# Fitting an antibody to a charged patch on Pcc1

An arginine wedged between two acidic residues marks this site on the transcription factor Pcc1 from Vulcanisaeta. The binder was an antibody Fv, numbered sequentially along each chain. Every structure and outcome here comes from prediction, with nothing measured at the bench.

Target: MGDCEFKAVFSLEGVDRELIVKSFKTLEKEMRFGRGFVSVDVSDNGVVITVCAKDLTSLRSLVSGVMKSLYLIFKVEELR

Starting antibody: VH: QVQLVQSGSEVKKPGASVKVSCKASGYTETYSYDSWVRQAPGQGLEWMGWIGPLSGSAKYGNNLQGRVTVTTDTSTATAYMEVRSLTSDDTAVYYCAREYFDDNVRDGEVWGQGTLVTVSS VL: DVVMTQSPLSLPVTLGQPASISCRSSQSLENIGGNLFLNWFQQRPGQSPRRLIYKAFIRDSGVPDRFSGSGSGTTFTLKISRVEAEDVGIYYCMQTLHSPRTFGQGTKVEIK

That arginine, the target's R17, began in a salt bridge with heavy-chain E99, while light-chain K55 paired with its neighbors D16 and E18. Each mutant was compared with the incumbent, the best design up to that point.

## Heavy-chain S55N

S55, in CDR-H2, hydrogen-bonded to the target's D41. With asparagine, predicted binding was weaker. No reliable pose emerged, so a poor fit for the larger side chain is only a guess.

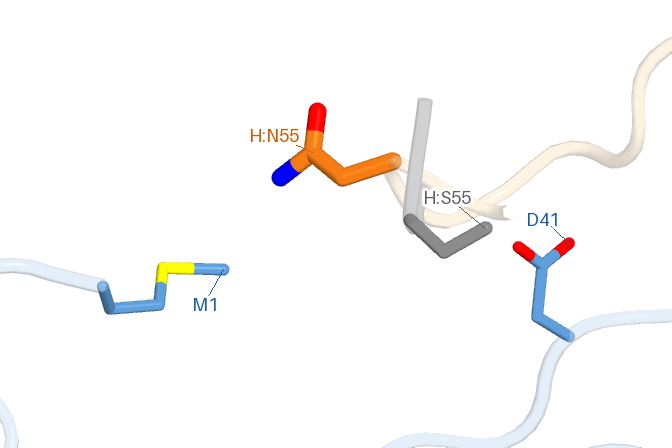
Heavy-chain S55N overlaid on the earlier pose near target M1 and D41, with the old side chain gray, the new one orange and target residues blue. Dashes in these pictures mark polar contacts in a single prediction; the text goes by what most predictions agree on, which may be fewer bonds.

## Heavy-chain Y33M

Y33, in CDR-H1, lay against the target's V42, S43 and D44. The mutant outperformed in silico and became the incumbent. Methionine kept the S43 and D44 contacts, while heavy-chain Y31 gained packing on target E28, and heavy-chain F101 on R17. A flexible side chain may have let its neighbors settle closer.

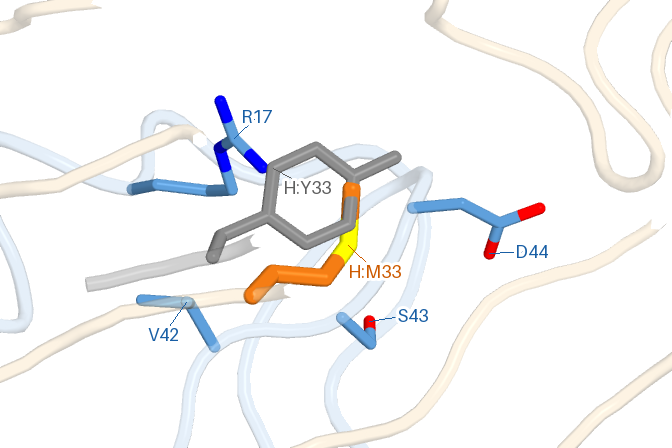
Heavy-chain Y33M with target R17, V42, S43 and D44.

## Heavy-chain K59M

K59, in CDR-H2, grazed the target's E13. Methionine was superior by the score and was carried forward. It made no lasting target contact, and heavy-chain S55 lost a hydrogen bond to D41, so the contacts leave the gain unexplained.

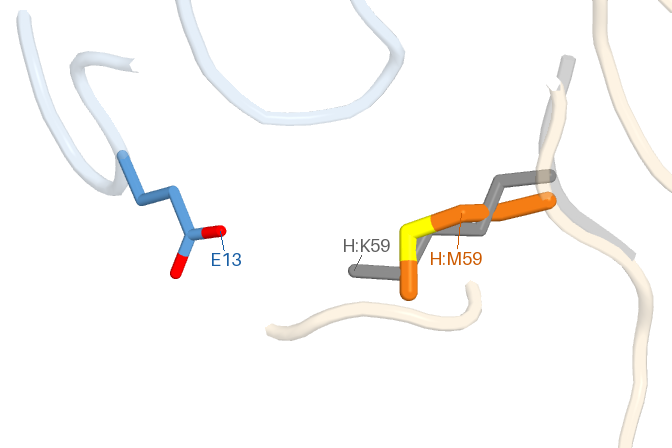
Heavy-chain K59M with target E13.

## Heavy-chain M33F and light-chain N35M

Heavy-chain M33 rested on the target's S43 and D44, and light-chain N35, in CDR-L1, hydrogen-bonded to D16. The pair was expected to hurt and was dropped. Phenylalanine added contact with target V42, but methionine merely packed on D16. Heavy-chain V105 also lost target V21, and light-chain F37 lost D16. Either the returning ring or the missing hydrogen bond could have been responsible.

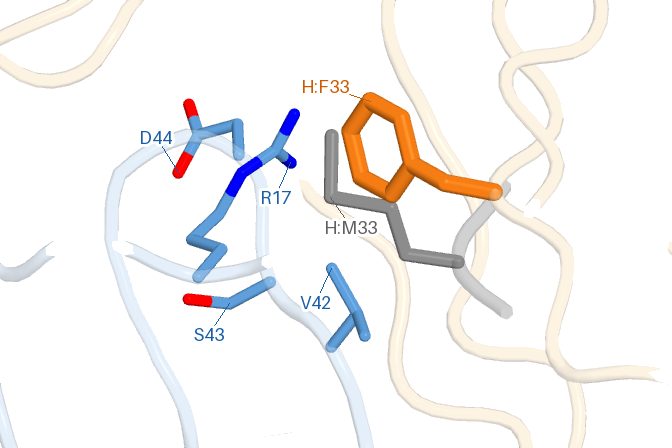
Heavy-chain M33F with target R17, V42, S43 and D44.

## Heavy-chain L54K

L54, in CDR-H2, only brushed the target's D41. Lysine left predicted binding about level and was not kept. It formed a salt bridge with target E28, hydrogen-bonded to the V40 backbone and packed on D41. Exposed salt bridges often barely repay the cost of displacing water, which may have applied here.

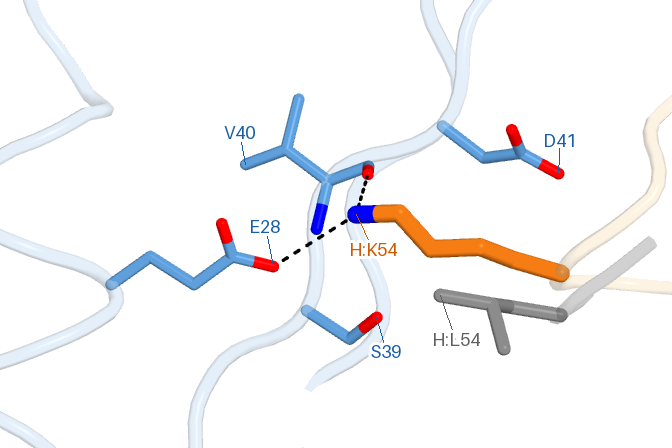
Heavy-chain L54K with target E28, S39, V40 and D41.

## Heavy-chain D107E

D107, in CDR-H3, now formed a salt bridge with the target's R17. The mutant tied in silico, and the incumbent stood. Glutamate kept the bridge, suggesting that either acid could reach the arginine. New hydrogen bonds from nearby heavy-chain loops to target V40 and D41 brought no net benefit.

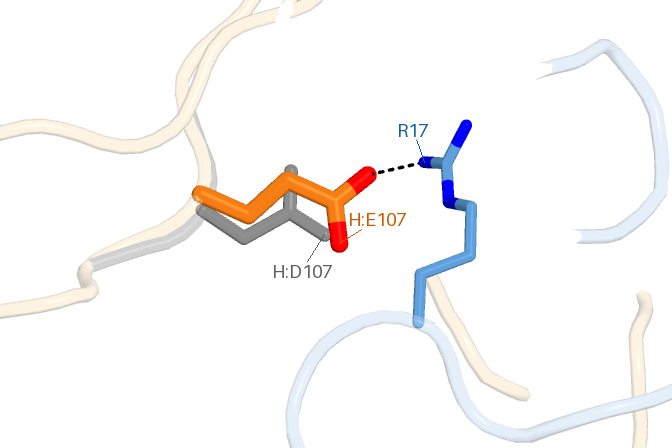
Heavy-chain D107E with target R17.

## Heavy-chain M33F and L54D

M33 packed against the target's S43 and D44, while L54 skimmed D41. Predicted binding was far weaker, and the pair was discarded. The pose was too uncertain to read. Aspartate may have been repelled by target D41 and E28, but its effect could not be separated from the phenylalanine's.

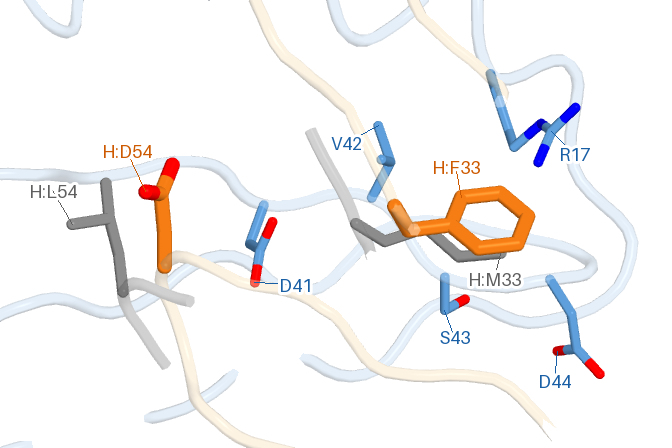
Heavy-chain M33F and L54D with target R17, D41, V42, S43 and D44.

## Heavy-chain S32P

S32, in CDR-H1, made marginal contact with the target's V42. Proline was inferior by the score and was set aside. It held no consistent contact, and its rigid backbone may have disturbed the packing of heavy-chain Y31 and M33 on either side.

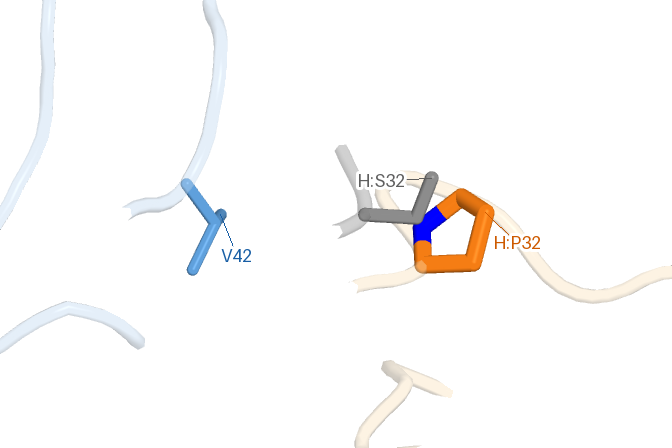
Heavy-chain S32P with target V42.

## Heavy-chain E99D and light-chain L97I

Heavy-chain E99, in CDR-H3, paired with the target's R17. Light-chain L97, in CDR-L3, packed on G14 and made a backbone hydrogen bond to N45. The mutant underperformed badly in silico and went no further. All those interactions survived, so the contacts do not explain the drop. A shorter acid or a branch nearer the backbone might have introduced strain.

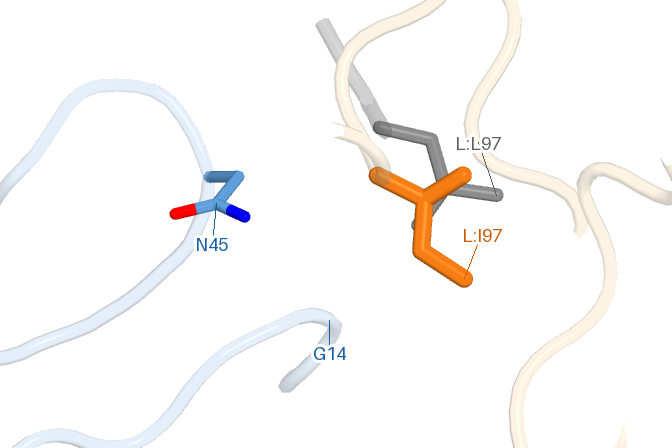
Light-chain L97I with target G14 and N45.

## Heavy-chain F101L and D107E

F101, in CDR-H3, touched the target's R17, E18 and V42, while D107 bridged to R17. Predicted binding was stronger, and both mutations were kept. Leucine packed on target V21 instead, a natural hydrophobic partner. Glutamate retained the bridge and added packing and a backbone hydrogen bond to E18, which light-chain Y54 now also engaged. Since D107E alone had been neutral, the gain probably came from leucine or from the combination.

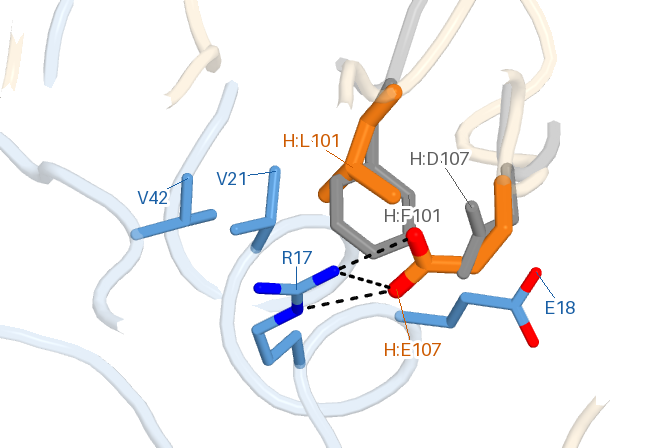
Heavy-chain F101L and D107E with target R17, E18, V21 and V42.

## Heavy-chain S55D

By now S55 was only just in contact with the target's D41. Aspartate was expected to hurt severely and was rejected. It found no stable partner, and although heavy-chain P53 and L54 packed on D41, light-chain F37 shifted from target D16 to G14. Together with S55N, this suggested a preference for a small side chain, with charge repulsion from D41 a likely extra penalty.

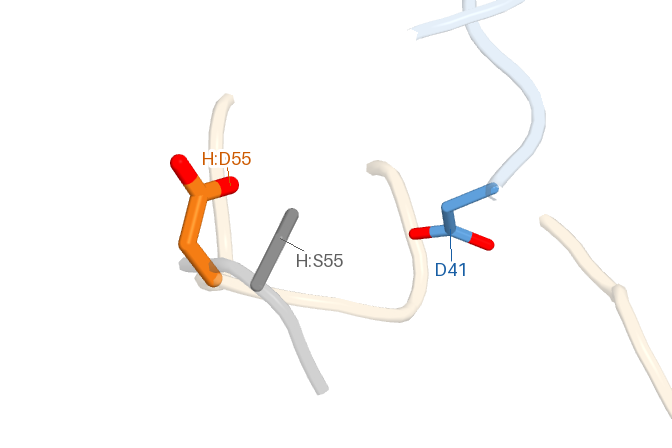
Heavy-chain S55D with target D41.

## Heavy-chain D102K and light-chain F37W

Heavy-chain D102, in CDR-H3, lightly touched the target's K25, and light-chain F37, in CDR-L1, sat on V15 and D16. The pair was far inferior by the score and was dropped. No dependable pose was found. Lysine may have repelled K25, or tryptophan may have been too bulky.

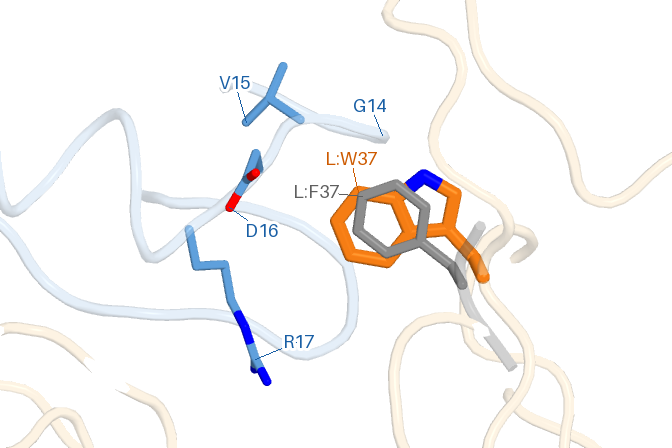
Light-chain F37W with target G14, V15, D16 and R17.

## Light-chain G33F and N35Y

In CDR-L1, G33 grazed the target's E77 and N35 now had little contact with D16. This mutant outperformed in silico and took over as incumbent. Phenylalanine packed on target F74, E77 and E78. Tyrosine lay against D16 and E77, hydrogen-bonding to the latter, and light-chain F37 gained target G14. The rings plausibly covered helix surface that the smaller residues could hardly reach, though neither was tested alone.

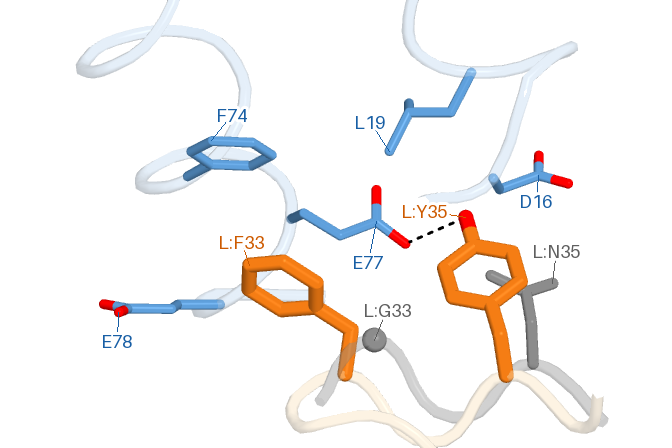
Light-chain N35Y and G33F with target D16, L19, F74, E77 and E78.

## Heavy-chain M59K

M59 had no persistent contact with the target. Restoring lysine made no real difference to predicted binding, so methionine stayed. Lysine only brushed target D44, and methionine's earlier advantage apparently depended on the surrounding design.

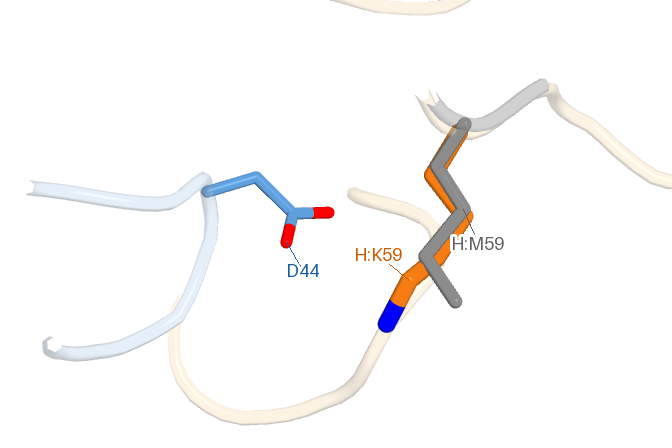
Heavy-chain M59K with target D44.

## Heavy-chain M59K and R106T

M59 still lacked a partner, and R106, in CDR-H3, skimmed the target's E18. The mutant was on par by the score, leaving the incumbent in place. Lysine made no lasting contact and threonine hardly met E18, suggesting that both positions were peripheral.

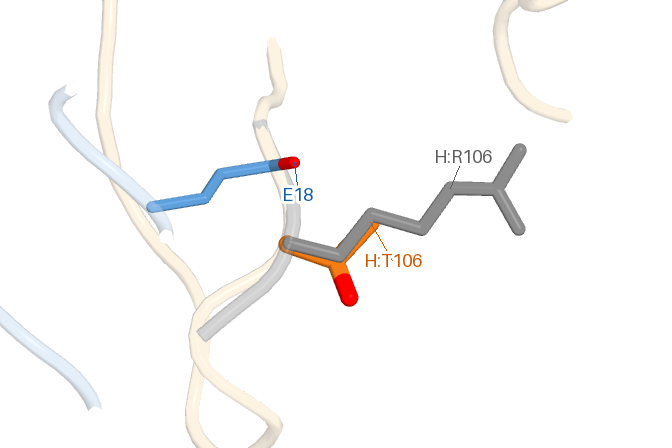
Heavy-chain R106T with target E18.

## Heavy-chain L54K in the later design

L54 now had no regular contact with the target. Lysine was expected neither to help nor to hurt, and was not adopted. It bridged to target E28 and D41 and hydrogen-bonded to the V40 backbone. Once more, the cost of shedding water may have offset the attraction.

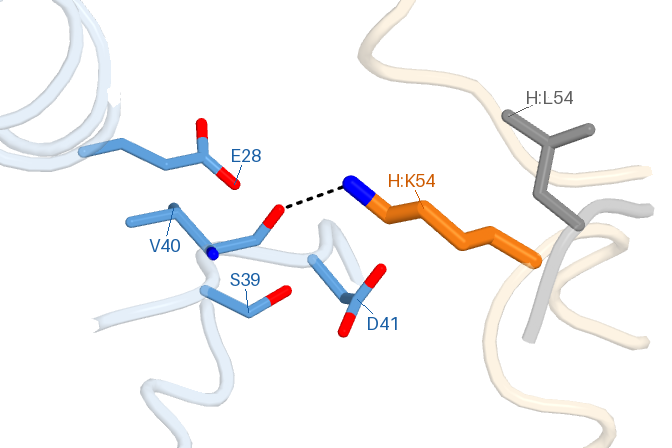
Heavy-chain L54K with target E28, S39, V40 and D41.

## The resulting design

The best design carried heavy-chain Y33M, K59M, F101L and D107E, plus light-chain G33F and N35Y. Its predicted binding was far stronger than at the start, with a confidently modelled interface.

Final antibody: VH: QVQLVQSGSEVKKPGASVKVSCKASGYTETYSMDSWVRQAPGQGLEWMGWIGPLSGSAMYGNNLQGRVTVTTDTSTATAYMEVRSLTSDDTAVYYCAREYLDDNVREGEVWGQGTLVTVSS VL: DVVMTQSPLSLPVTLGQPASISCRSSQSLENIFGYLFLNWFQQRPGQSPRRLIYKAFIRDSGVPDRFSGSGSGTTFTLKISRVEAEDVGIYYCMQTLHSPRTFGQGTKVEIK

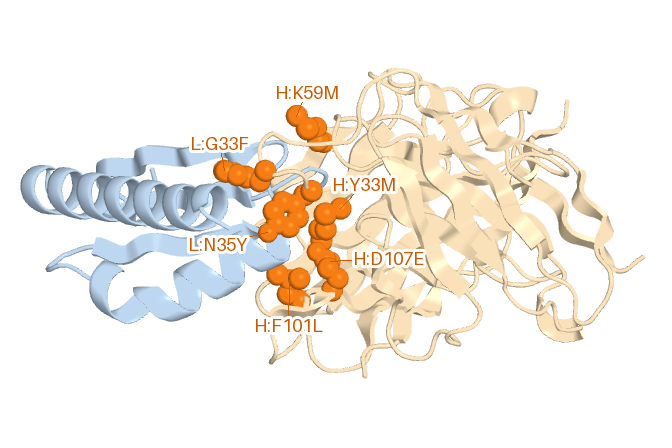
The final complex, with the target pale blue, the binder pale orange and the changed side chains as orange spheres.

## What Pcc1 wants from a binder

The predictions favored complementary charges at the center: glutamates at heavy-chain 99 and 107 for the target's R17, and light-chain K55 for D16 and E18.

Around that center, they favored packing. Heavy-chain Y31, L101 and V105 covered the target's V21, while flexible heavy-chain M33 and aromatic W50 met S43 and D44. Light-chain S99 and R101 supplied hydrogen bonds to D44. Aromatics at light-chain 33, 35 and 37 spanned the target's F74, E77 and E78 and the loop from G14 to D16.

The predictions argued against asparagine or aspartate at heavy-chain 55 and proline at heavy-chain 32, and showed no benefit from salt bridges at heavy-chain 54. Heavy-chain M33F, L54D, E99D and D102K, and light-chain N35M, F37W and L97I, appeared only in losing pairs, so they merit caution without individual blame.